The target is a DUF4224 domain-containing protein from Methylophilaceae: MSALSLLFLTHDELRELTDLKLPKAQMRWLRAHAFPFEVSAAGKPKVLRSLLIDRLQISLPKNKQSEPNFDAIK

The starting binder is a nanobody, numbered sequentially along its chain: QVQLQESGGGLVQPGGSLRLSCAASGSTSNIFSMGWYRQDPGKGRELVALIVGGGLKLYAGSVKGRFTISRDNAKNTVYLEMSSLKPEDTAVYYCNARVELPDGSLEPFWGQGTQVTVSS

Predicted structure:
Amino acid sequence: MSALSLLFLTHDELRELTDLKLPKAQMRWLRAHAFPFEVSAAGKPKVLRSLLIDRLQISLPKNKQSEPNFDAIK
Amino acid sequence: QVQLQESGGGLVQPGGSLRLSCAASGSTSNIFSMGWYRQDPGKGRELVALIVGGGLKLYAGSVKGRFTISRDNAKNTVYLEMSSLKPEDTAVYYCNARVELPDGSLEPFWGQGTQVTVSS
Repeated sequence: MSALSLLFLTHDELRELTDLKLPKAQMRWLRAHAFPFEVSAAGKPKVLRSLLIDRLQISLPKNKQSEPNFDAIK
Repeated sequence: QVQLQESGGGLVQPGGSLRLSCAASGSTSNIFSMGWYRQDPGKGRELVALIVGGGLKLYAGSVKGRFTISRDNAKNTVYLEMSSLKPEDTAVYYCNARVELPDGSLEPFWGQGTQVTVSS
């Protein structure tokens, strides 16, 4: 279950990412910064962790046959 | 348009500590993320730690619990406190910043790198 629980940013991670507490404010921030998100039944934004990684990770492989980089979320 | 100046690298014994600093100057008002990548011999450049947006911190699994990233927003400076250093942490450490452009895209900027060597 831990891998599935990490699919989305946690409540605390989303609060740190946006520096905002209220769900509607967080959603405005996400839209302003081009982050796609889903809205839960409780009205809270859900942001994929992989989406954050994709926007922010730069992979500079020196050798295509070597190992991949670290997972940016770790 | 953004310049990054790293400092704080050097030679340290296993188990030791170092503090890296990276100051951003130039057109810094739209910096979206800042942090550190490193490059080992024979490996690609990999994320070490990053601060994103309002303050979300990300760490590579291999450094979590040993390294701490922090930011002084007033100075556009990030710090990497490295503790319990291991020989495998030996690498060139590069500061990175991503600036959000008017069209919404992110433009990366890199420092020149600072060598960290962990050896007895």

The site includes the target's helical residues E13, E16, L17, W29, H33 and L56, and loop residues such as F35 and I58. All structures and outcomes here come from computer prediction, not measurement.

## Round 1

Problem: Predicted gain, loss or no change from G55R in the binder's CDR2?

Solution: Gain, and it is kept. Arginine retains glycine's backbone hydrogen bond with target E16, packs against E16 and D19, and forms a salt bridge with D19. These additions may outweigh the like charge of nearby target R15, though the pose also shifts.

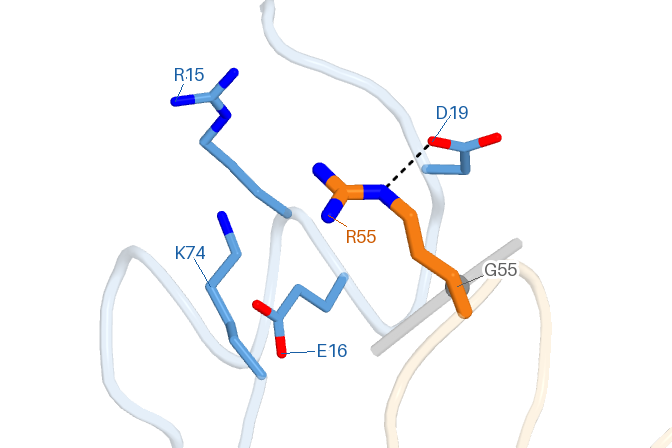
G55R near target R15, E16, D19 and K74, with the old side chain gray, the new orange and the target blue. Dashes in these pictures mark polar contacts in a single prediction; the description keeps to bonds found in a majority of the models.

## Round 2

Problem: Does R98H in CDR3 improve predicted recognition of the target?

Solution: No; recognition is about the same, so R98 stays. Like arginine, histidine packs against target L56 and hydrogen-bonds to its backbone. Binder Y37 loses its bond to that backbone, apparently at little cost.

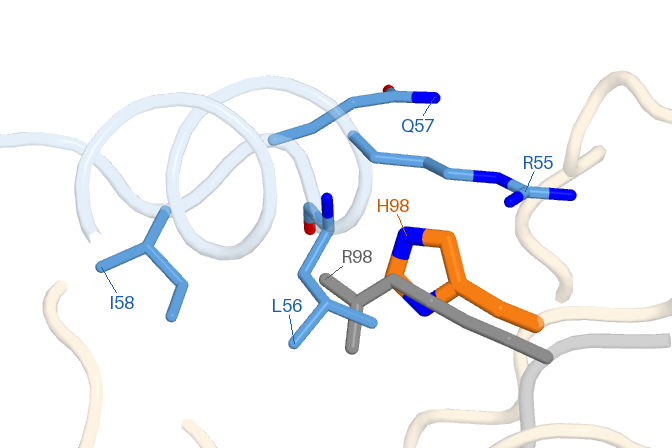
R98H beside target R55, L56, Q57 and I58.

## Round 3

Problem: Would the variant with F32G in CDR1 and G53D in CDR2 be expected to bind weaker than the best design so far, or stronger?

Solution: Much weaker, most likely, with no reliable pose. Glycine removes the ring that lay against target W29 and F35, while aspartate brings charge close to hydrophobic L17 and W29. Either could be responsible.

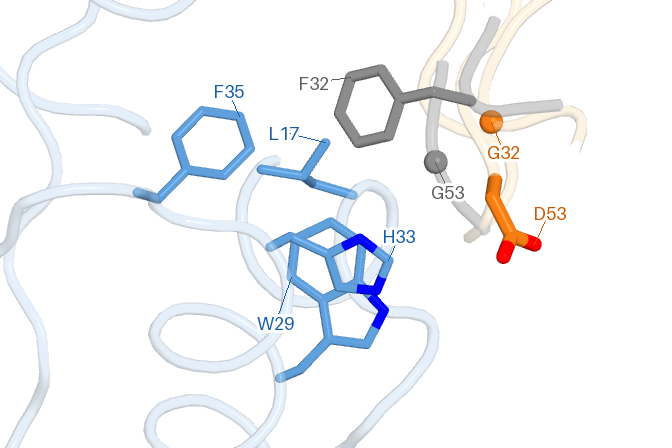
F32G and G53D laid onto the earlier pose, near target L17, W29, H33 and F35.

## Round 4

Problem: Is the CDR2 variant G54Q predicted to bind better or worse than the best design so far?

Solution: Worse. Glutamine keeps the backbone hydrogen bond with target L17 and adds packing against L17, T18 and D19. However, the pose shifts and binder R55 stops packing against D19, suggesting that a side chain here crowds the loop.

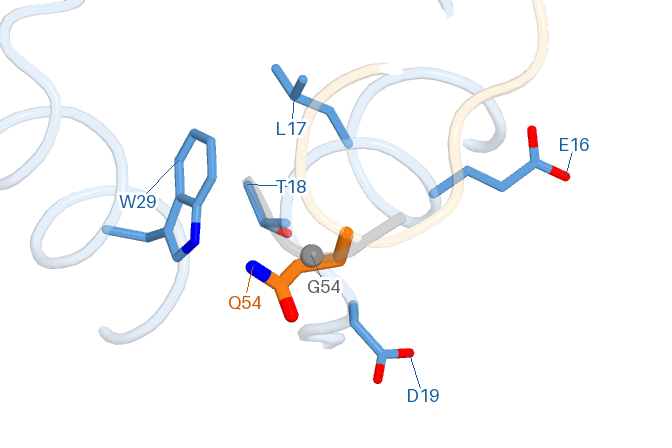
G54Q among target E16, L17, T18, D19 and W29.

## Round 5

Problem: Predicted gain, loss or no change from Y59L in CDR2 together with R98N?

Solution: Gain, and both carry forward. Where tyrosine made no steady contact, L59 forms a backbone hydrogen bond with target N69 and packs against D71. N98 gives up arginine's bond and packing, only grazing target L56. In the shifted pose, binder L106 packs against that leucine, while binder Y37 and G104 lose hydrogen bonds. Neither substitution can be credited alone.

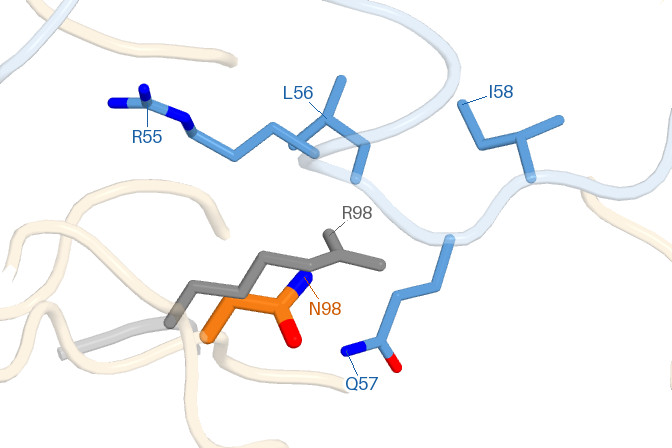
R98N beside target R55, L56, Q57 and I58.

## Round 6

Problem: Does E100R in CDR3 improve predicted recognition?

Solution: No, recognition worsens sharply, and the model cannot place the binder with confidence. Glutamate hydrogen-bonded to target H33 and packed against it. Arginine, longer and oppositely charged, probably cannot reproduce that pairing.

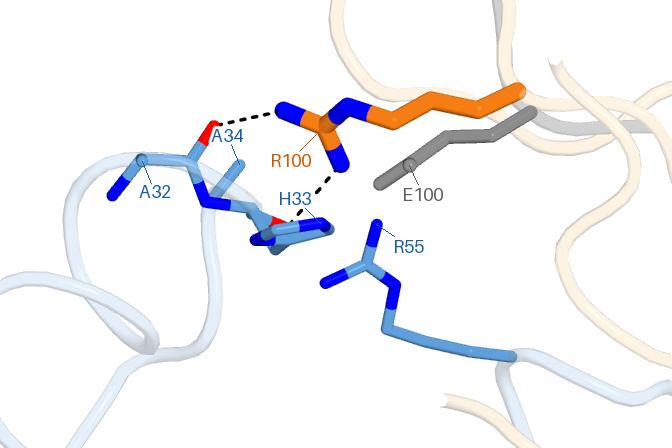
E100R near target A32, H33, A34 and R55.

## Round 7

Problem: Would the CDR3 variant L106E be expected to bind weaker than the best design so far, or stronger?

Solution: Far weaker, most likely; no dependable pose emerges. Leucine rested against target R55 and L56. Although glutamate might seem a partner for arginine, the result suggests that this spot needs nonpolar packing.

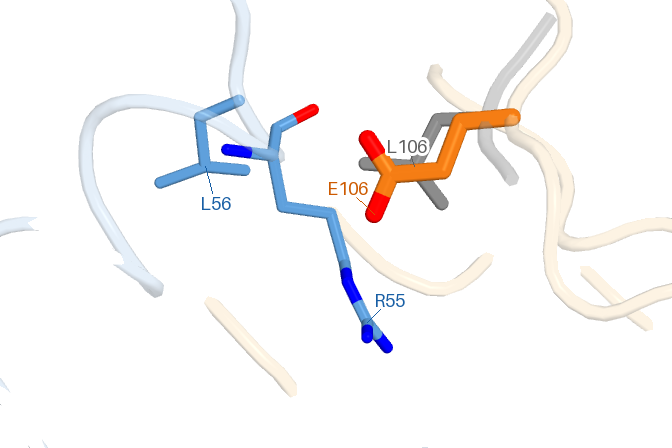
L106E laid onto the earlier pose, beside target R55 and L56.

## Round 8

Problem: Is the CDR3 variant D103Y predicted to bind better or worse than the best design so far?

Solution: Better, so Y103 is kept. Both residues only brush target A34, so their own contacts do not explain the gain. The effect may be indirect: the pose shifts, and neighboring G104 regains its backbone hydrogen bond to target R55.

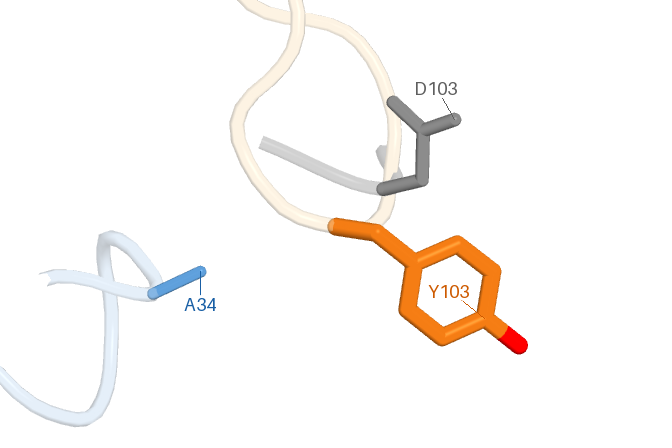
D103Y next to target A34.

## Round 9

Problem: Predicted gain, loss or no change from L50E with R55L, both in CDR2?

Solution: A large loss. E50 still packs against target L56, but sets a charge against a hydrophobic side chain. L55 keeps the contacts with target E16 and loses those with D19, including the salt bridge. As the pose shifts, binder L58 trades target F70 for L52, and binder L106 leaves target L56. This round cannot separate the substitutions' effects.

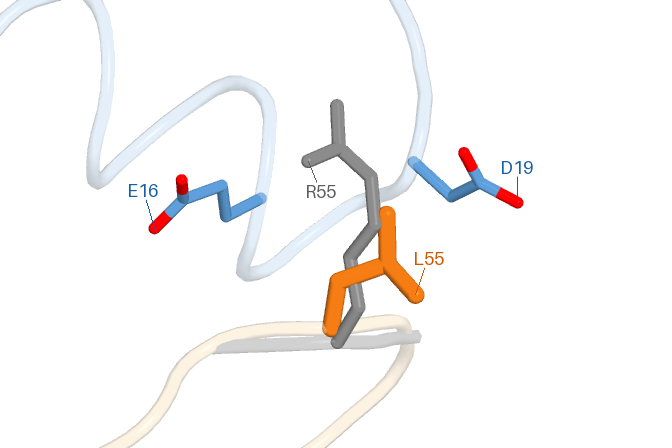
R55L near target E16 and D19, with the old binder laid onto the new pose.

## Round 10

Problem: Does G54D improve predicted recognition?

Solution: No, recognition worsens greatly, leaving no trustworthy pose. Glycine's backbone bonded with target L17. Aspartate adds bulk where glutamine already fared poorly, and its charge may be repelled by target E16 and D19.

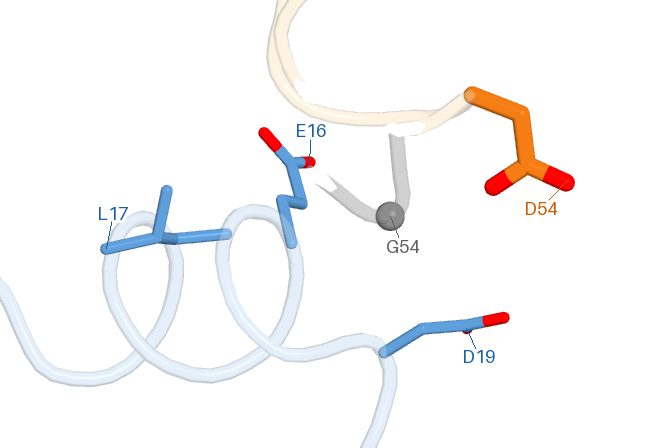
G54D laid onto the earlier pose, near target E16, L17 and D19.

## Round 11

Problem: Would the R55G variant be expected to bind weaker than the best design so far, or stronger?

Solution: Probably neither; they are roughly equal, and R55 stays. Glycine keeps only the backbone bond with target E16, and binder L50 leaves target L56. New contacts in the shifted pose may compensate: binder L47 packs against target P68, while binder K57 and L59 make backbone bonds with D71 and N69. The salt bridge thus looks dispensable here, which makes L50E the likelier culprit in round 9.

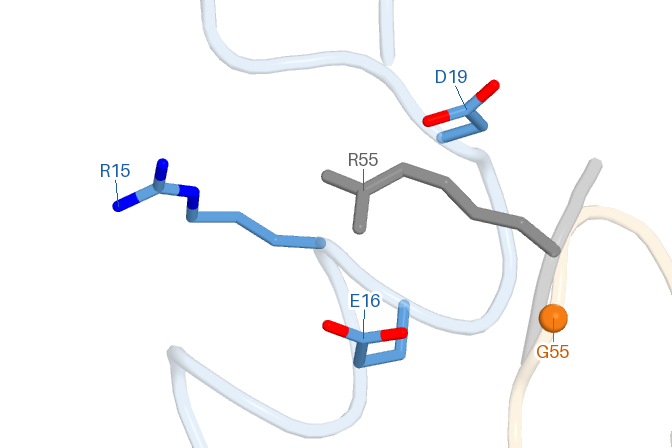
R55G near target R15, E16 and D19.

## Round 12

Problem: Is the L50M variant predicted to bind better or worse than the best design so far?

Solution: Neither; about the same, so L50 stays. Methionine packs against target L56 as leucine did, suggesting that either nonpolar side chain serves.

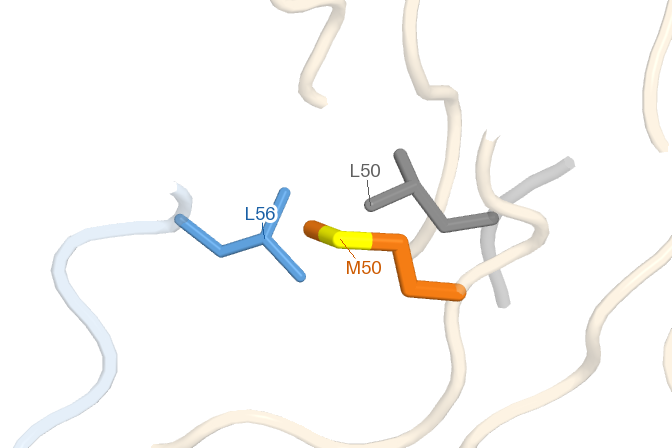
L50M against target L56.

## Round 13

Problem: Predicted gain, loss or no change from L59F?

Solution: No real change, and L59 stays. In the best design so far, leucine only skims target F70, A72 and I73. Phenylalanine packs against D71 and makes a backbone bond with N69, but these added contacts bring no evident benefit.

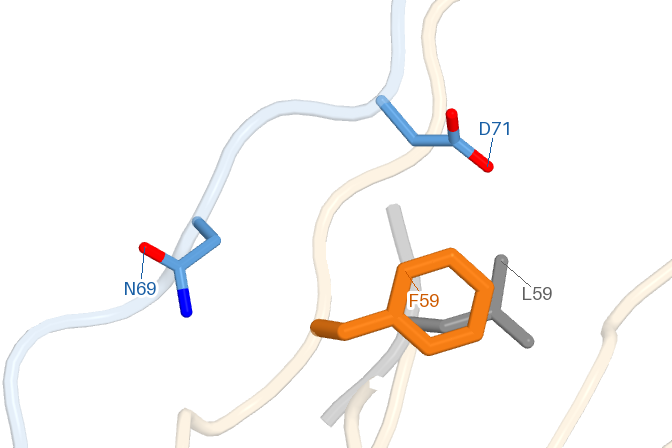
L59F beside target N69 and D71.

## Round 14

Problem: Does L56H in the binder's CDR2 improve predicted recognition?

Solution: No, recognition becomes far worse, and the pose is uncertain. Leucine packed against target E13, E16 and L17 and made a backbone bond with E16. A flat, polar histidine probably fits this helix surface poorly.

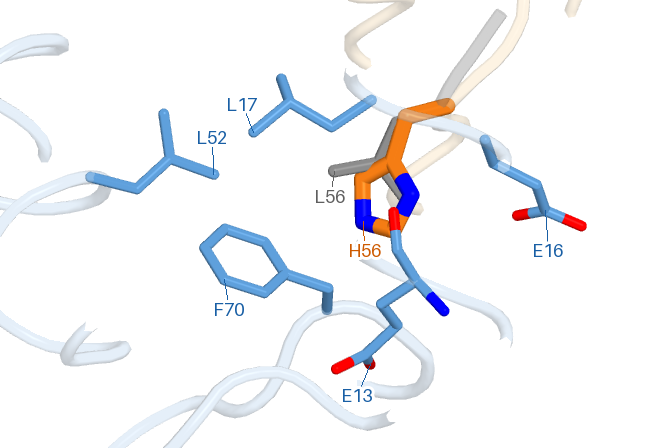
L56H laid onto the earlier pose, among target E13, E16, L17, L52 and F70.

## Round 15

Problem: Would the CDR2 variant L58Q be expected to bind weaker than the best design so far, or stronger?

Solution: Much weaker, most likely, with no convincing placement on the target. Leucine packed against target F70 and I73, hydrophobic partners that offer glutamine's amide little to bond with.

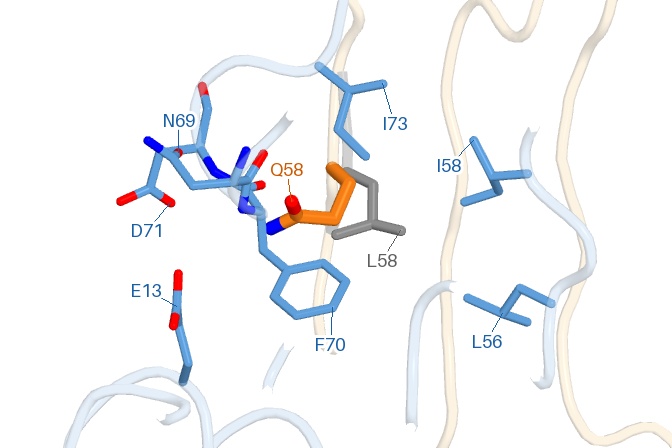
L58Q laid onto the earlier pose, among target E13, L56, I58, N69, F70, D71 and I73.

## Round 16

Problem: Is the G53S variant predicted to bind better or worse than the best design so far?

Solution: Worse. Serine packs against target L17 and W29, which glycine hardly reached, and hydrogen-bonds to the L17 backbone. Yet the pose shifts and binder R55 loses its packing against target D19, so even a small side chain may displace this loop.

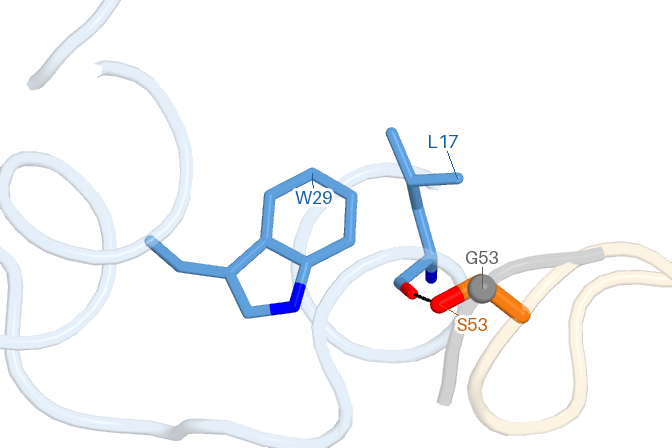
G53S beside target L17 and W29.

## What the target wants

The best design overall carries G55R, Y59L, R98N and D103Y: QVQLQESGGGLVQPGGSLRLSCAASGSTSNIFSMGWYRQDPGKGRELVALIVGGRLKLLAGSVKGRFTISRDNAKNTVYLEMSSLKPEDTAVYYCNANVELPYGSLEPFWGQGTQVTVSS

It has a confidently modelled interface and is predicted to bind far better than the starting nanobody.

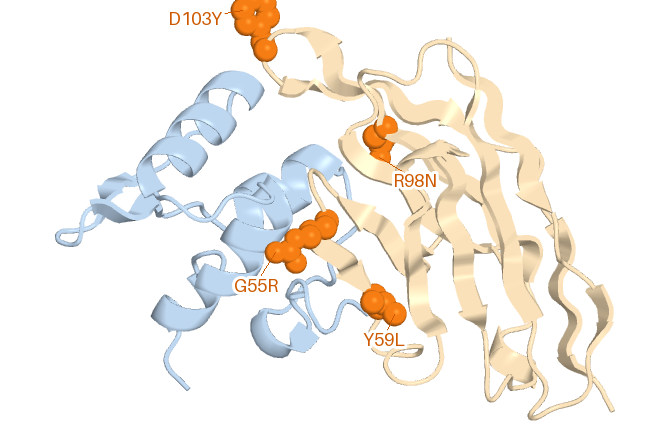
The final complex, with the target pale blue, the binder pale orange and side chains that differ from the start as orange spheres.

The predictions favor hydrophobic side chains at the core contacts: binder L56 against target E13, E16 and L17, binder L58 against F70 and I73, and binder L106 against target R55 and L56. Leucine or methionine suits binder position 50, also against target L56. Binder F32 covers target W29, F35 and L56, though it is never tested alone.

They also favor glycine at binder positions 53 and 54, where CDR2 runs close to the target and forms backbone bonds with E16 and L17, and glutamate at 100, facing target H33. Tyrosine beats aspartate at 103, perhaps indirectly. Binder positions 55, 59 and 98 appear more tolerant, and the benefit of arginine at 55 depends on the rest of the design.

The changes to avoid, by these predictions, are polar or charged replacements for the packing leucines, side chains at 53 or 54, and charge reversal at 100, even when a substitution adds contacts of its own.